Editing a nanobody against a DUF6916 protein

The starting design is a 124-residue nanobody that sits across the strands of its target, a DUF6916 domain-containing protein from Entotheonella.

Target sequence: MARSLTPATFEGHEQETFYLMADETLVACELVEVERIKMPPPKKWGSAGHPLREEPFKIVFRGPLEHLLPQRTYPVRHDGLGELGGIFVVPIDKDEKGYYYEAIFN

Starting nanobody: EVQLVESGGGLVRAGGSLRLSCAASLRGVNTRRLGVGWFRQDPGKEREFVAAINWNIDYPSYPDSVKGRFTISKDNARNAVYLQMNNLKPEDTAVYYCAVGKFSLLGFSPVDYWGQGTQVTVSS

Here is the predicted structure of the unmutated complex.
Amino acid sequence: MARSLTPATFEGHEQETFYLMADETLVACELVEVERIKMPPPKKWGSAGHPLREEPFKIVFRGPLEHLLPQRTYPVRHDGLGELGGIFVVPIDKDEKGYYYEAIFN
Amino acid sequence: EVQLVESGGGLVRAGGSLRLSCAASLRGVNTRRLGVGWFRQDPGKEREFVAAINWNIDYPSYPDSVKGRFTISKDNARNAVYLQMNNLKPEDTAVYYCAVGKFSLLGFSPVDYWGQGTQVTVSS
């Protein structure tokens, strides 16, 4: 079942482990942030009805300091959610707990 | 308050090199997820992304147009950002701006602070 990822996919799973496949190594990362991206109000009401809108959002993972993951698409797995497909991530920060990676879905 | 002061621009022949510097005053700025970098602009056109580096990671980013020729670096102790521009071409002629903002997959969006700019002119 290959489905589009939505904010609801990740909401409620903060602080849980997601595995990013870096070549042949699973890198255990923690989901630390899920943020819905605000959209401007609809410009016009009623002319096209109100179809479901794409829900733009971002997530942030934190991975171990031993492995800076380069910017690219990684297959992602979560024990409860299963295989999530490829997610493009970008390193955005580092602290004593690890490296932080952002993925944006728009 | 953030202040960004560029230097190192000038006139150079094609194939030459320049090194731009940006002195950044980041007093009171939360540096978490902070990006610093360079944009350039021809008159009448939109500013074009040139290079960025995360403030807390040594991980630079470049568009294809400058990859391999330009190198961004930073010195956190001096609050300085540098752009080494090698093998310059006439199409690199522009005003170059230092920029600071929250780093994102979509680049500096939005850029929070701009410098005044420094002119780079590459002659044939």

Every structure and binding effect described here is computed rather than measured. Numbering is sequential along each chain, and residues are the binder's unless assigned to the target.

In CDR1, Arg32 forms salt bridges with target Asp93 and Asp95, and Arg33 with target Glu33. CDR2 lies over target Pro91 to Lys94, while CDR3 meets target Glu102 and the hydrophobic Phe88, Val90, Ile92 and Ile104. Each variant is made from, and compared with, the best design so far, called the reference.

1. Problem: Asn54 hydrogen-bonds to the backbone of target Pro91 and Ile92, Asn56 bonds to target Asp93, and Leu105 rests on target Phe88 and Val90. Explain what p.Asn54Ser/p.Asn56Gly/p.Leu105Tyr does to binding. Solution: It enhances predicted binding and becomes the reference. Ser54 keeps the bond to target Ile92, Gly56 makes little contact, and Tyr105 extends its reach to target Glu102 and Ile104. The ring may cover this surface better, but no edit can be credited alone.

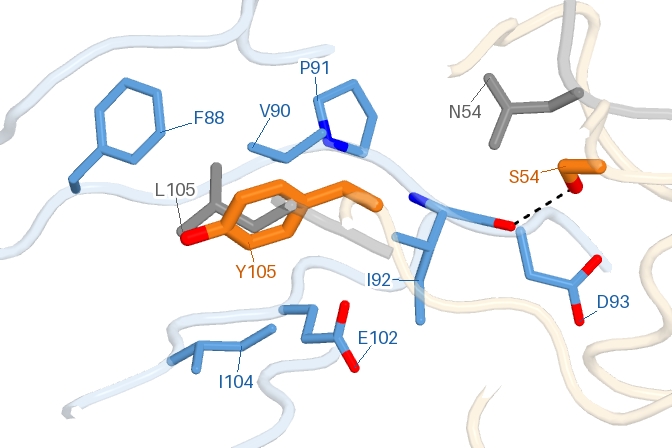
The edits p.Leu105Tyr/p.Asn54Ser, old side chains gray and new ones orange, with target residues including Phe88, Val90 and Ile92 in blue. The close-ups each come from a single predicted structure, whose polar contacts are dashed; the discussion ignores those that don't recur across predictions.

2. Problem: Arg33 pairs with target Glu33 and leans on target Ile92. Is p.Arg33Tyr an upgrade over the reference? Solution: No, it is a predicted downgrade. Tyr33 touches more of the target, including Val60 and Tyr100, but a hydrogen bond replaces the salt bridge. Packing probably cannot make up for the lost charge.

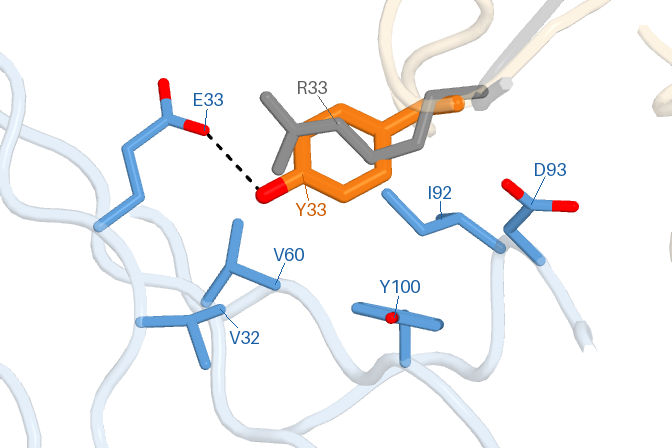
The edit p.Arg33Tyr with target Glu33, Val60, Ile92 and Tyr100.

3. Problem: Arg32 now only grazes target Asp93 and Asp95. Claim: p.Arg32Tyr makes a better binder. Agree or disagree? Solution: Agree, it is predicted to bind better and is carried forward. Tyr32 hydrogen-bonds to target Glu33 and rests against target Tyr100. Arg33 gains salt bridges to target Glu35 and Glu102, while Lys102 loses its own. The ring plausibly helps seat CDR1.

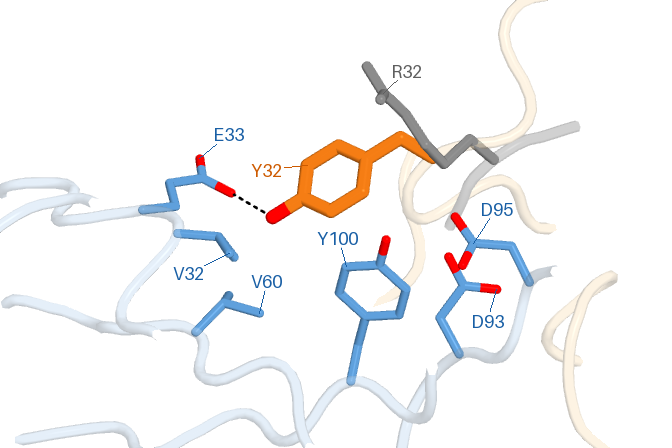
The edit p.Arg32Tyr with target Glu33, Asp93, Asp95 and Tyr100.

4. Problem: Pro110 in CDR3 has no lasting target contact. Is p.Pro110Glu deleterious to binding? Solution: No, it is predicted to be advantageous and joins the reference. Glu110 also lacks steady contact, but framework Glu46 meets target Lys43, Lys102 pairs with target Glu33, and Ser109 hydrogen-bonds to target Lys58. The effect seems indirect, perhaps through a loop freed of proline's constraint.

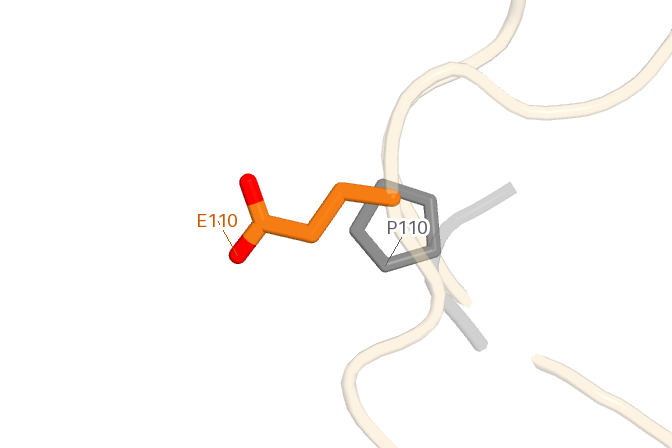
The edit p.Pro110Glu, with no target residue near enough to draw.

5. Problem: Leu106 in CDR3 lies against target Ile104. Is p.Leu106Pro a good or bad idea for binding? Solution: A bad idea; predicted binding drops sharply. Pro106 touches target Gly46 instead, and despite new contacts with target Lys44 and Trp45, Arg33 and Lys102 lose charge pairings. Proline may distort the loop.

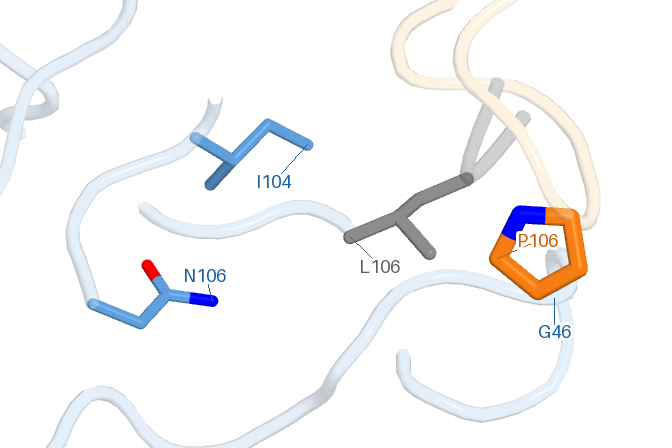
The edit p.Leu106Pro with target Gly46, Ile104 and Asn106.

6. Problem: Ser104 in CDR3 hydrogen-bonds to target Glu102. Explain what p.Ser104Lys does to binding. Solution: It severely impairs predicted binding. The nanobody can no longer be placed reliably, so new contacts are unknown. Although lysine complements glutamate in charge, it may be too long to fit here.

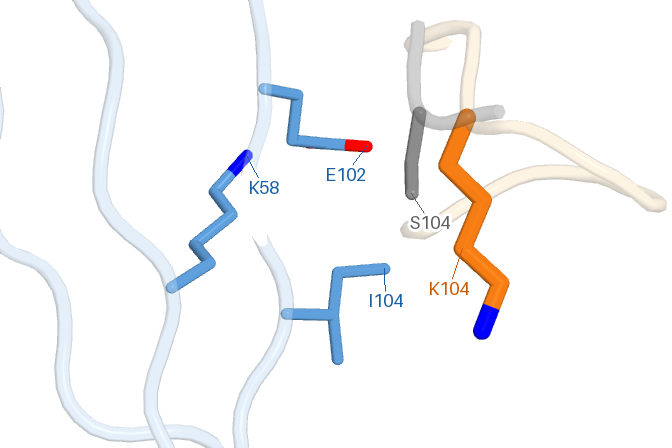
The edit p.Ser104Lys with target Lys58, Glu102 and Ile104.

7. Problem: Thr31 in CDR1 only brushes target Asp93. Is p.Thr31His an upgrade? Solution: No, it is a sideways move for predicted binding, and the reference stays. His31 is just as peripheral, which probably explains the tolerance. Glu46 loses contact with target Lys43 at no evident cost.

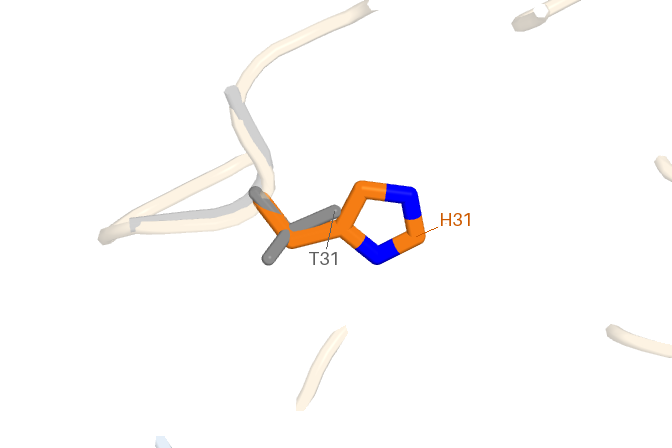
The edit p.Thr31His, with no target residue within drawing range.

8. Problem: Arg33 pairs with target Glu33, Glu35 and Glu102; Tyr105 covers target Phe88, Val90, Glu102 and Ile104; Ser109 bonds to target Lys58. Claim: p.Arg33Lys/p.Tyr105Val/p.Ser109Arg binds better. Agree or disagree? Solution: Disagree; modelled binding is far worse. Lys33 pairs only with target Glu33, Val105 misses target Phe88, and Arg109 loses the bond to target Lys58. Reduced coverage and like-charge repulsion may both contribute.

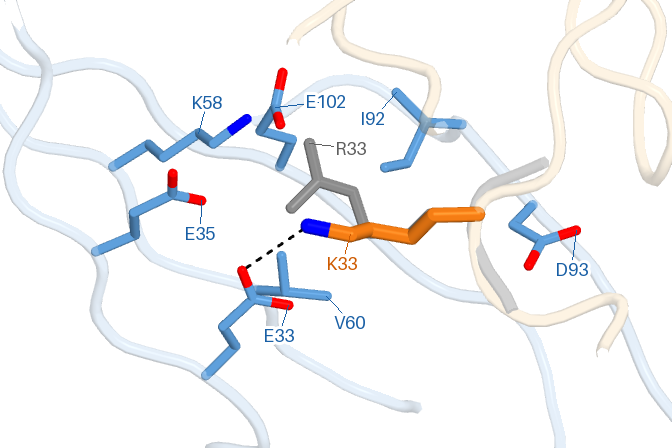
The edit p.Arg33Lys with target Glu33, Glu35, Lys58 and Glu102.

9. Problem: Arg33, Ser104 and Tyr105 all contact target Glu102. Is p.Arg33Lys/p.Ser104Val/p.Tyr105Arg deleterious to binding? Solution: Yes, it is predicted to be strongly deleterious. No dependable arrangement emerges to explain why. Valine lacks serine's hydroxyl and arginine brings charge to a largely hydrophobic patch, so either could be involved.

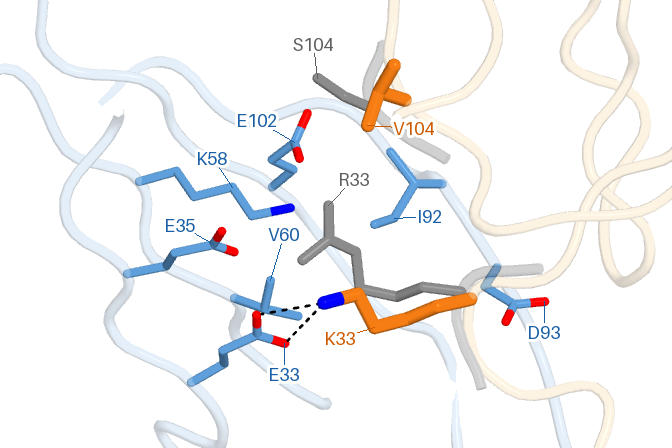
The edits p.Arg33Lys/p.Ser104Val with target Glu33, Glu35 and Glu102.

10. Problem: Tyr32 bonds to target Glu33, Ser104 bonds to target Glu102, and Leu106 touches target Ile104. Is p.Tyr32Glu/p.Ser104Trp/p.Leu106Phe a good or bad idea? Solution: A bad idea; expected affinity falls steeply. The binder's position becomes uncertain. Glu32 may repel the target's acids and the larger rings may crowd CDR3, but these effects cannot be separated.

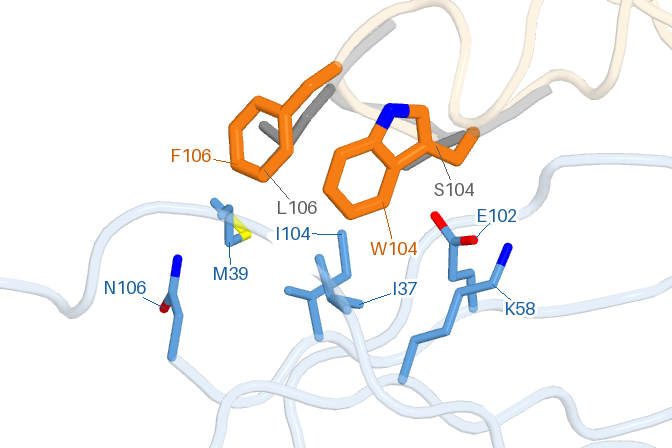
The edits p.Ser104Trp/p.Leu106Phe with target Lys58, Glu102 and Ile104.

11. Problem: Ser54 bonds to the backbone of target Ile92, while Ser104 and Tyr105 engage target Glu102 and its hydrophobic neighbours. Explain what p.Ser54Asn/p.Ser104Val/p.Tyr105Arg does to binding. Solution: It greatly impairs computed binding, leaving no trustworthy placement. The CDR3 edits match variant 9, this time with Arg33 intact, which casts suspicion on that pair.

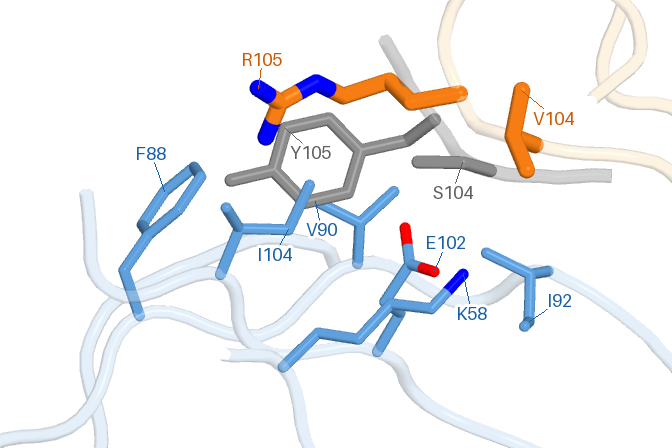
The edits p.Tyr105Arg/p.Ser104Val with target Phe88, Val90, Glu102 and Ile104.

12. Problem: Arg33 bridges target Glu33, Glu35 and Glu102. Is p.Arg33Lys alone an upgrade? Solution: No, predicted binding moves sideways, and arginine stays. Lys33 retains the salt bridge to target Glu33 and the contact with target Ile92. A long, positive side chain apparently suffices, so the losses in variants 8 and 9 probably involve their other edits.

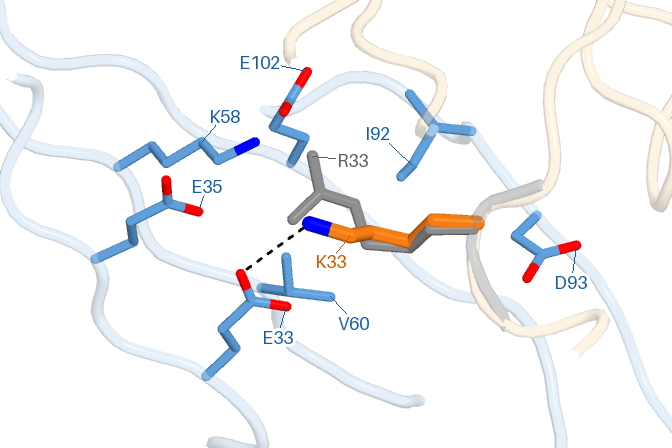
The edit p.Arg33Lys with target Glu33, Glu35, Ile92 and Glu102.

13. Problem: Gly56 in CDR2 scarcely reaches target Asp93 and Lys94. Claim: p.Gly56Tyr makes a better binder. Agree or disagree? Solution: Disagree; predicted binding is about equal, and the edit is not kept. Tyr56 makes equally faint contact, suggesting spare room at this edge. Ile57 gains contact with target Pro91, while Ser54 loses its hydrogen bond.

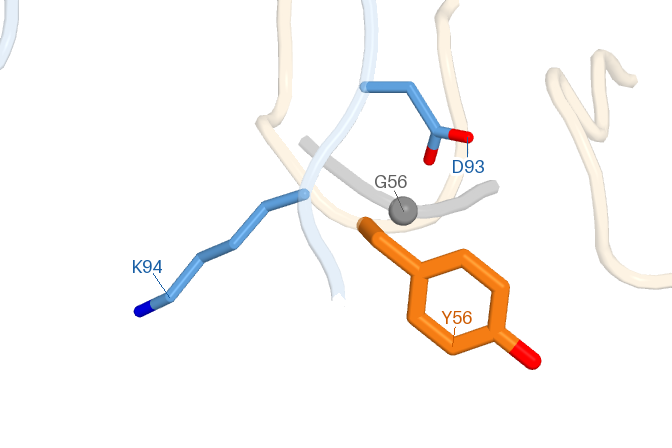
The edit p.Gly56Tyr with target Asp93 and Lys94.

14. Problem: Arg33 and Phe103 both rest on target Ile92, and Tyr105 reaches target Phe88. Is p.Arg33Lys/p.Phe103Ser/p.Tyr105Phe deleterious to binding? Solution: Yes, the predicted loss is large. Ser103 only skims target Ile92, and Phe105 keeps target Val90 and Ile104 but loses target Phe88. Since Lys33 alone is tolerated, thinner CDR3 packing is the likelier cause, though neither CDR3 edit is isolated.

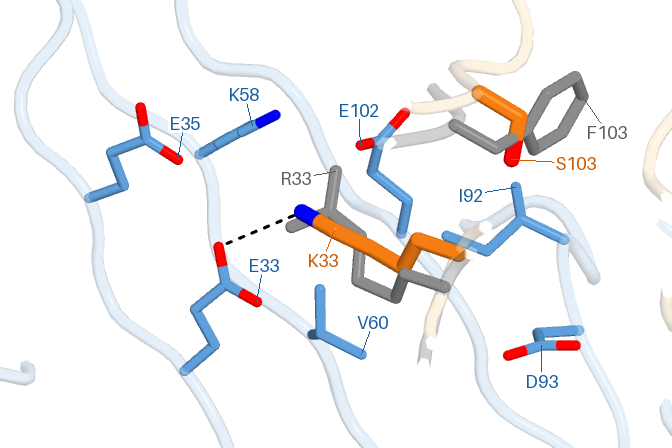
The edits p.Arg33Lys/p.Phe103Ser with target Glu33, Ile92 and Glu102.

15. Problem: Gly56 sits at the fringe of target Asp93 and Lys94. Is p.Gly56Gln a good or bad idea? Solution: Neither, really. Predicted binding holds steady, and glycine stays. Gln56 settles against target Asp93, and Ile57 trades target Tyr99 for target Pro91 and Lys94. These edge contacts seem to add little overall.

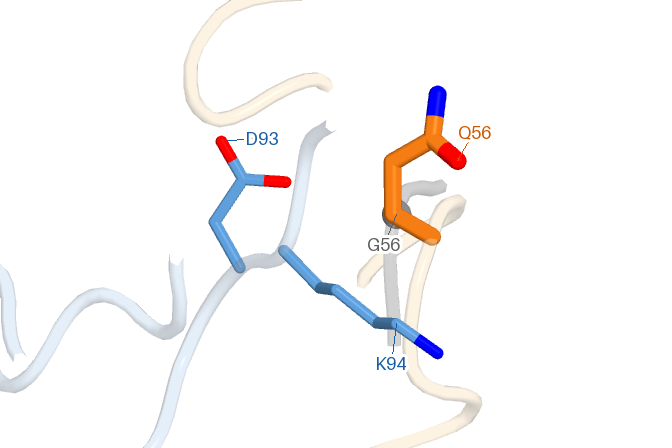
The edit p.Gly56Gln with target Asp93 and Lys94.

16. Problem: Arg33 pairs with the target's glutamates, Gly56 grazes target Asp93, and Leu106 meets target Ile104. Explain what p.Arg33Ser/p.Gly56Met/p.Leu106Phe does to binding. Solution: It heavily impairs modelled binding. Met56 lies against target Asp93 and Phe106 still meets target Ile104, but Ser33 keeps only a backbone hydrogen bond to target Asp93. The missing salt bridges are a plausible cause, although the other edits may contribute.

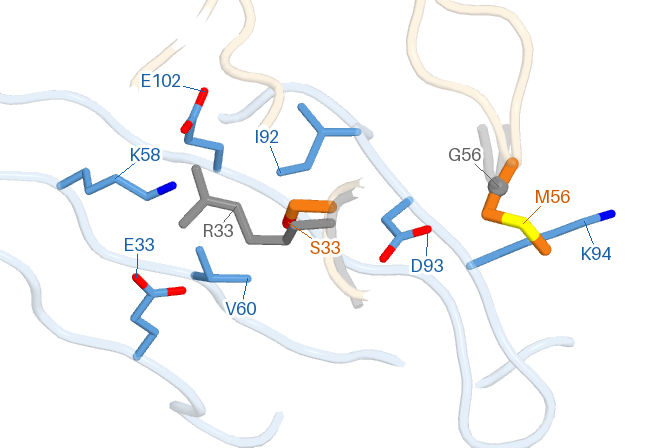
The edits p.Arg33Ser/p.Gly56Met with target Glu33, Ile92, Asp93 and Glu102.

17. Problem: Tyr32 bonds to target Glu33 and leans on target Tyr100. Is p.Tyr32Arg an upgrade? Solution: No, it is a predicted downgrade. Arg32 makes only glancing contacts, and Arg33 loses target Glu35 and Glu102. This mirrors variant 3 and supports the idea that tyrosine helps seat CDR1.

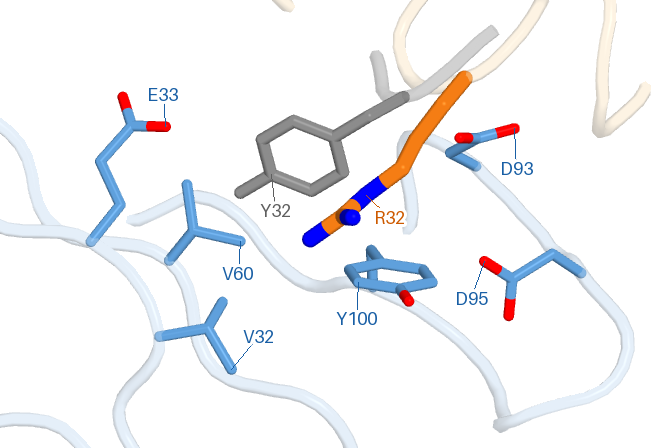
The edit p.Tyr32Arg with target Glu33, Asp93, Asp95 and Tyr100.

The best design overall is variant 4, which carries p.Arg32Tyr/p.Asn54Ser/p.Asn56Gly/p.Leu105Tyr/p.Pro110Glu. It is predicted to bind far better than the start, with a confidently modelled interface.

Final sequence: EVQLVESGGGLVRAGGSLRLSCAASLRGVNTYRLGVGWFRQDPGKEREFVAAISWGIDYPSYPDSVKGRFTISKDNARNAVYLQMNNLKPEDTAVYYCAVGKFSYLGFSEVDYWGQGTQVTVSS

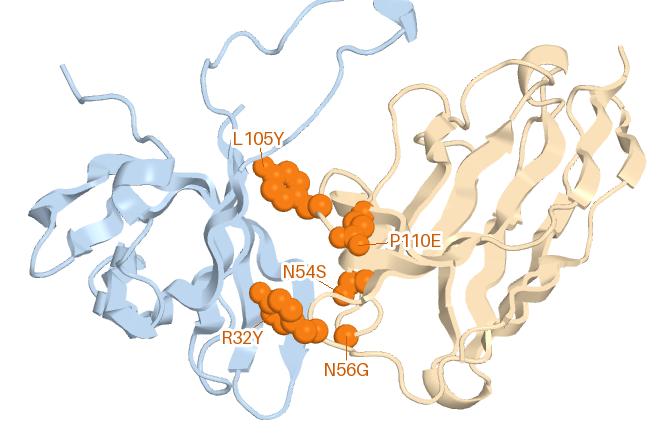
The whole final complex, target pale blue and binder pale orange, with side chains that differ from the start as orange spheres.

Against this target, the predictions favor a CDR1 with tyrosine at 32 and a long, positive side chain at 33, both facing target Glu33. In CDR3 they favor a small hydrogen-bonding serine at 104 for target Glu102, flanked by Phe103, Tyr105 and Leu106 over the hydrophobic strand surface, although support for those two rings comes only from combined edits. Glutamate is preferred to proline at 110. In CDR2, Ser54, Ile57 and Tyr59 supply contacts, while position 56 tolerates larger residues without gain. The predictions argue against removing the charge at 33, enlarging 104, putting proline at 106, or stripping aromatic cover from CDR3.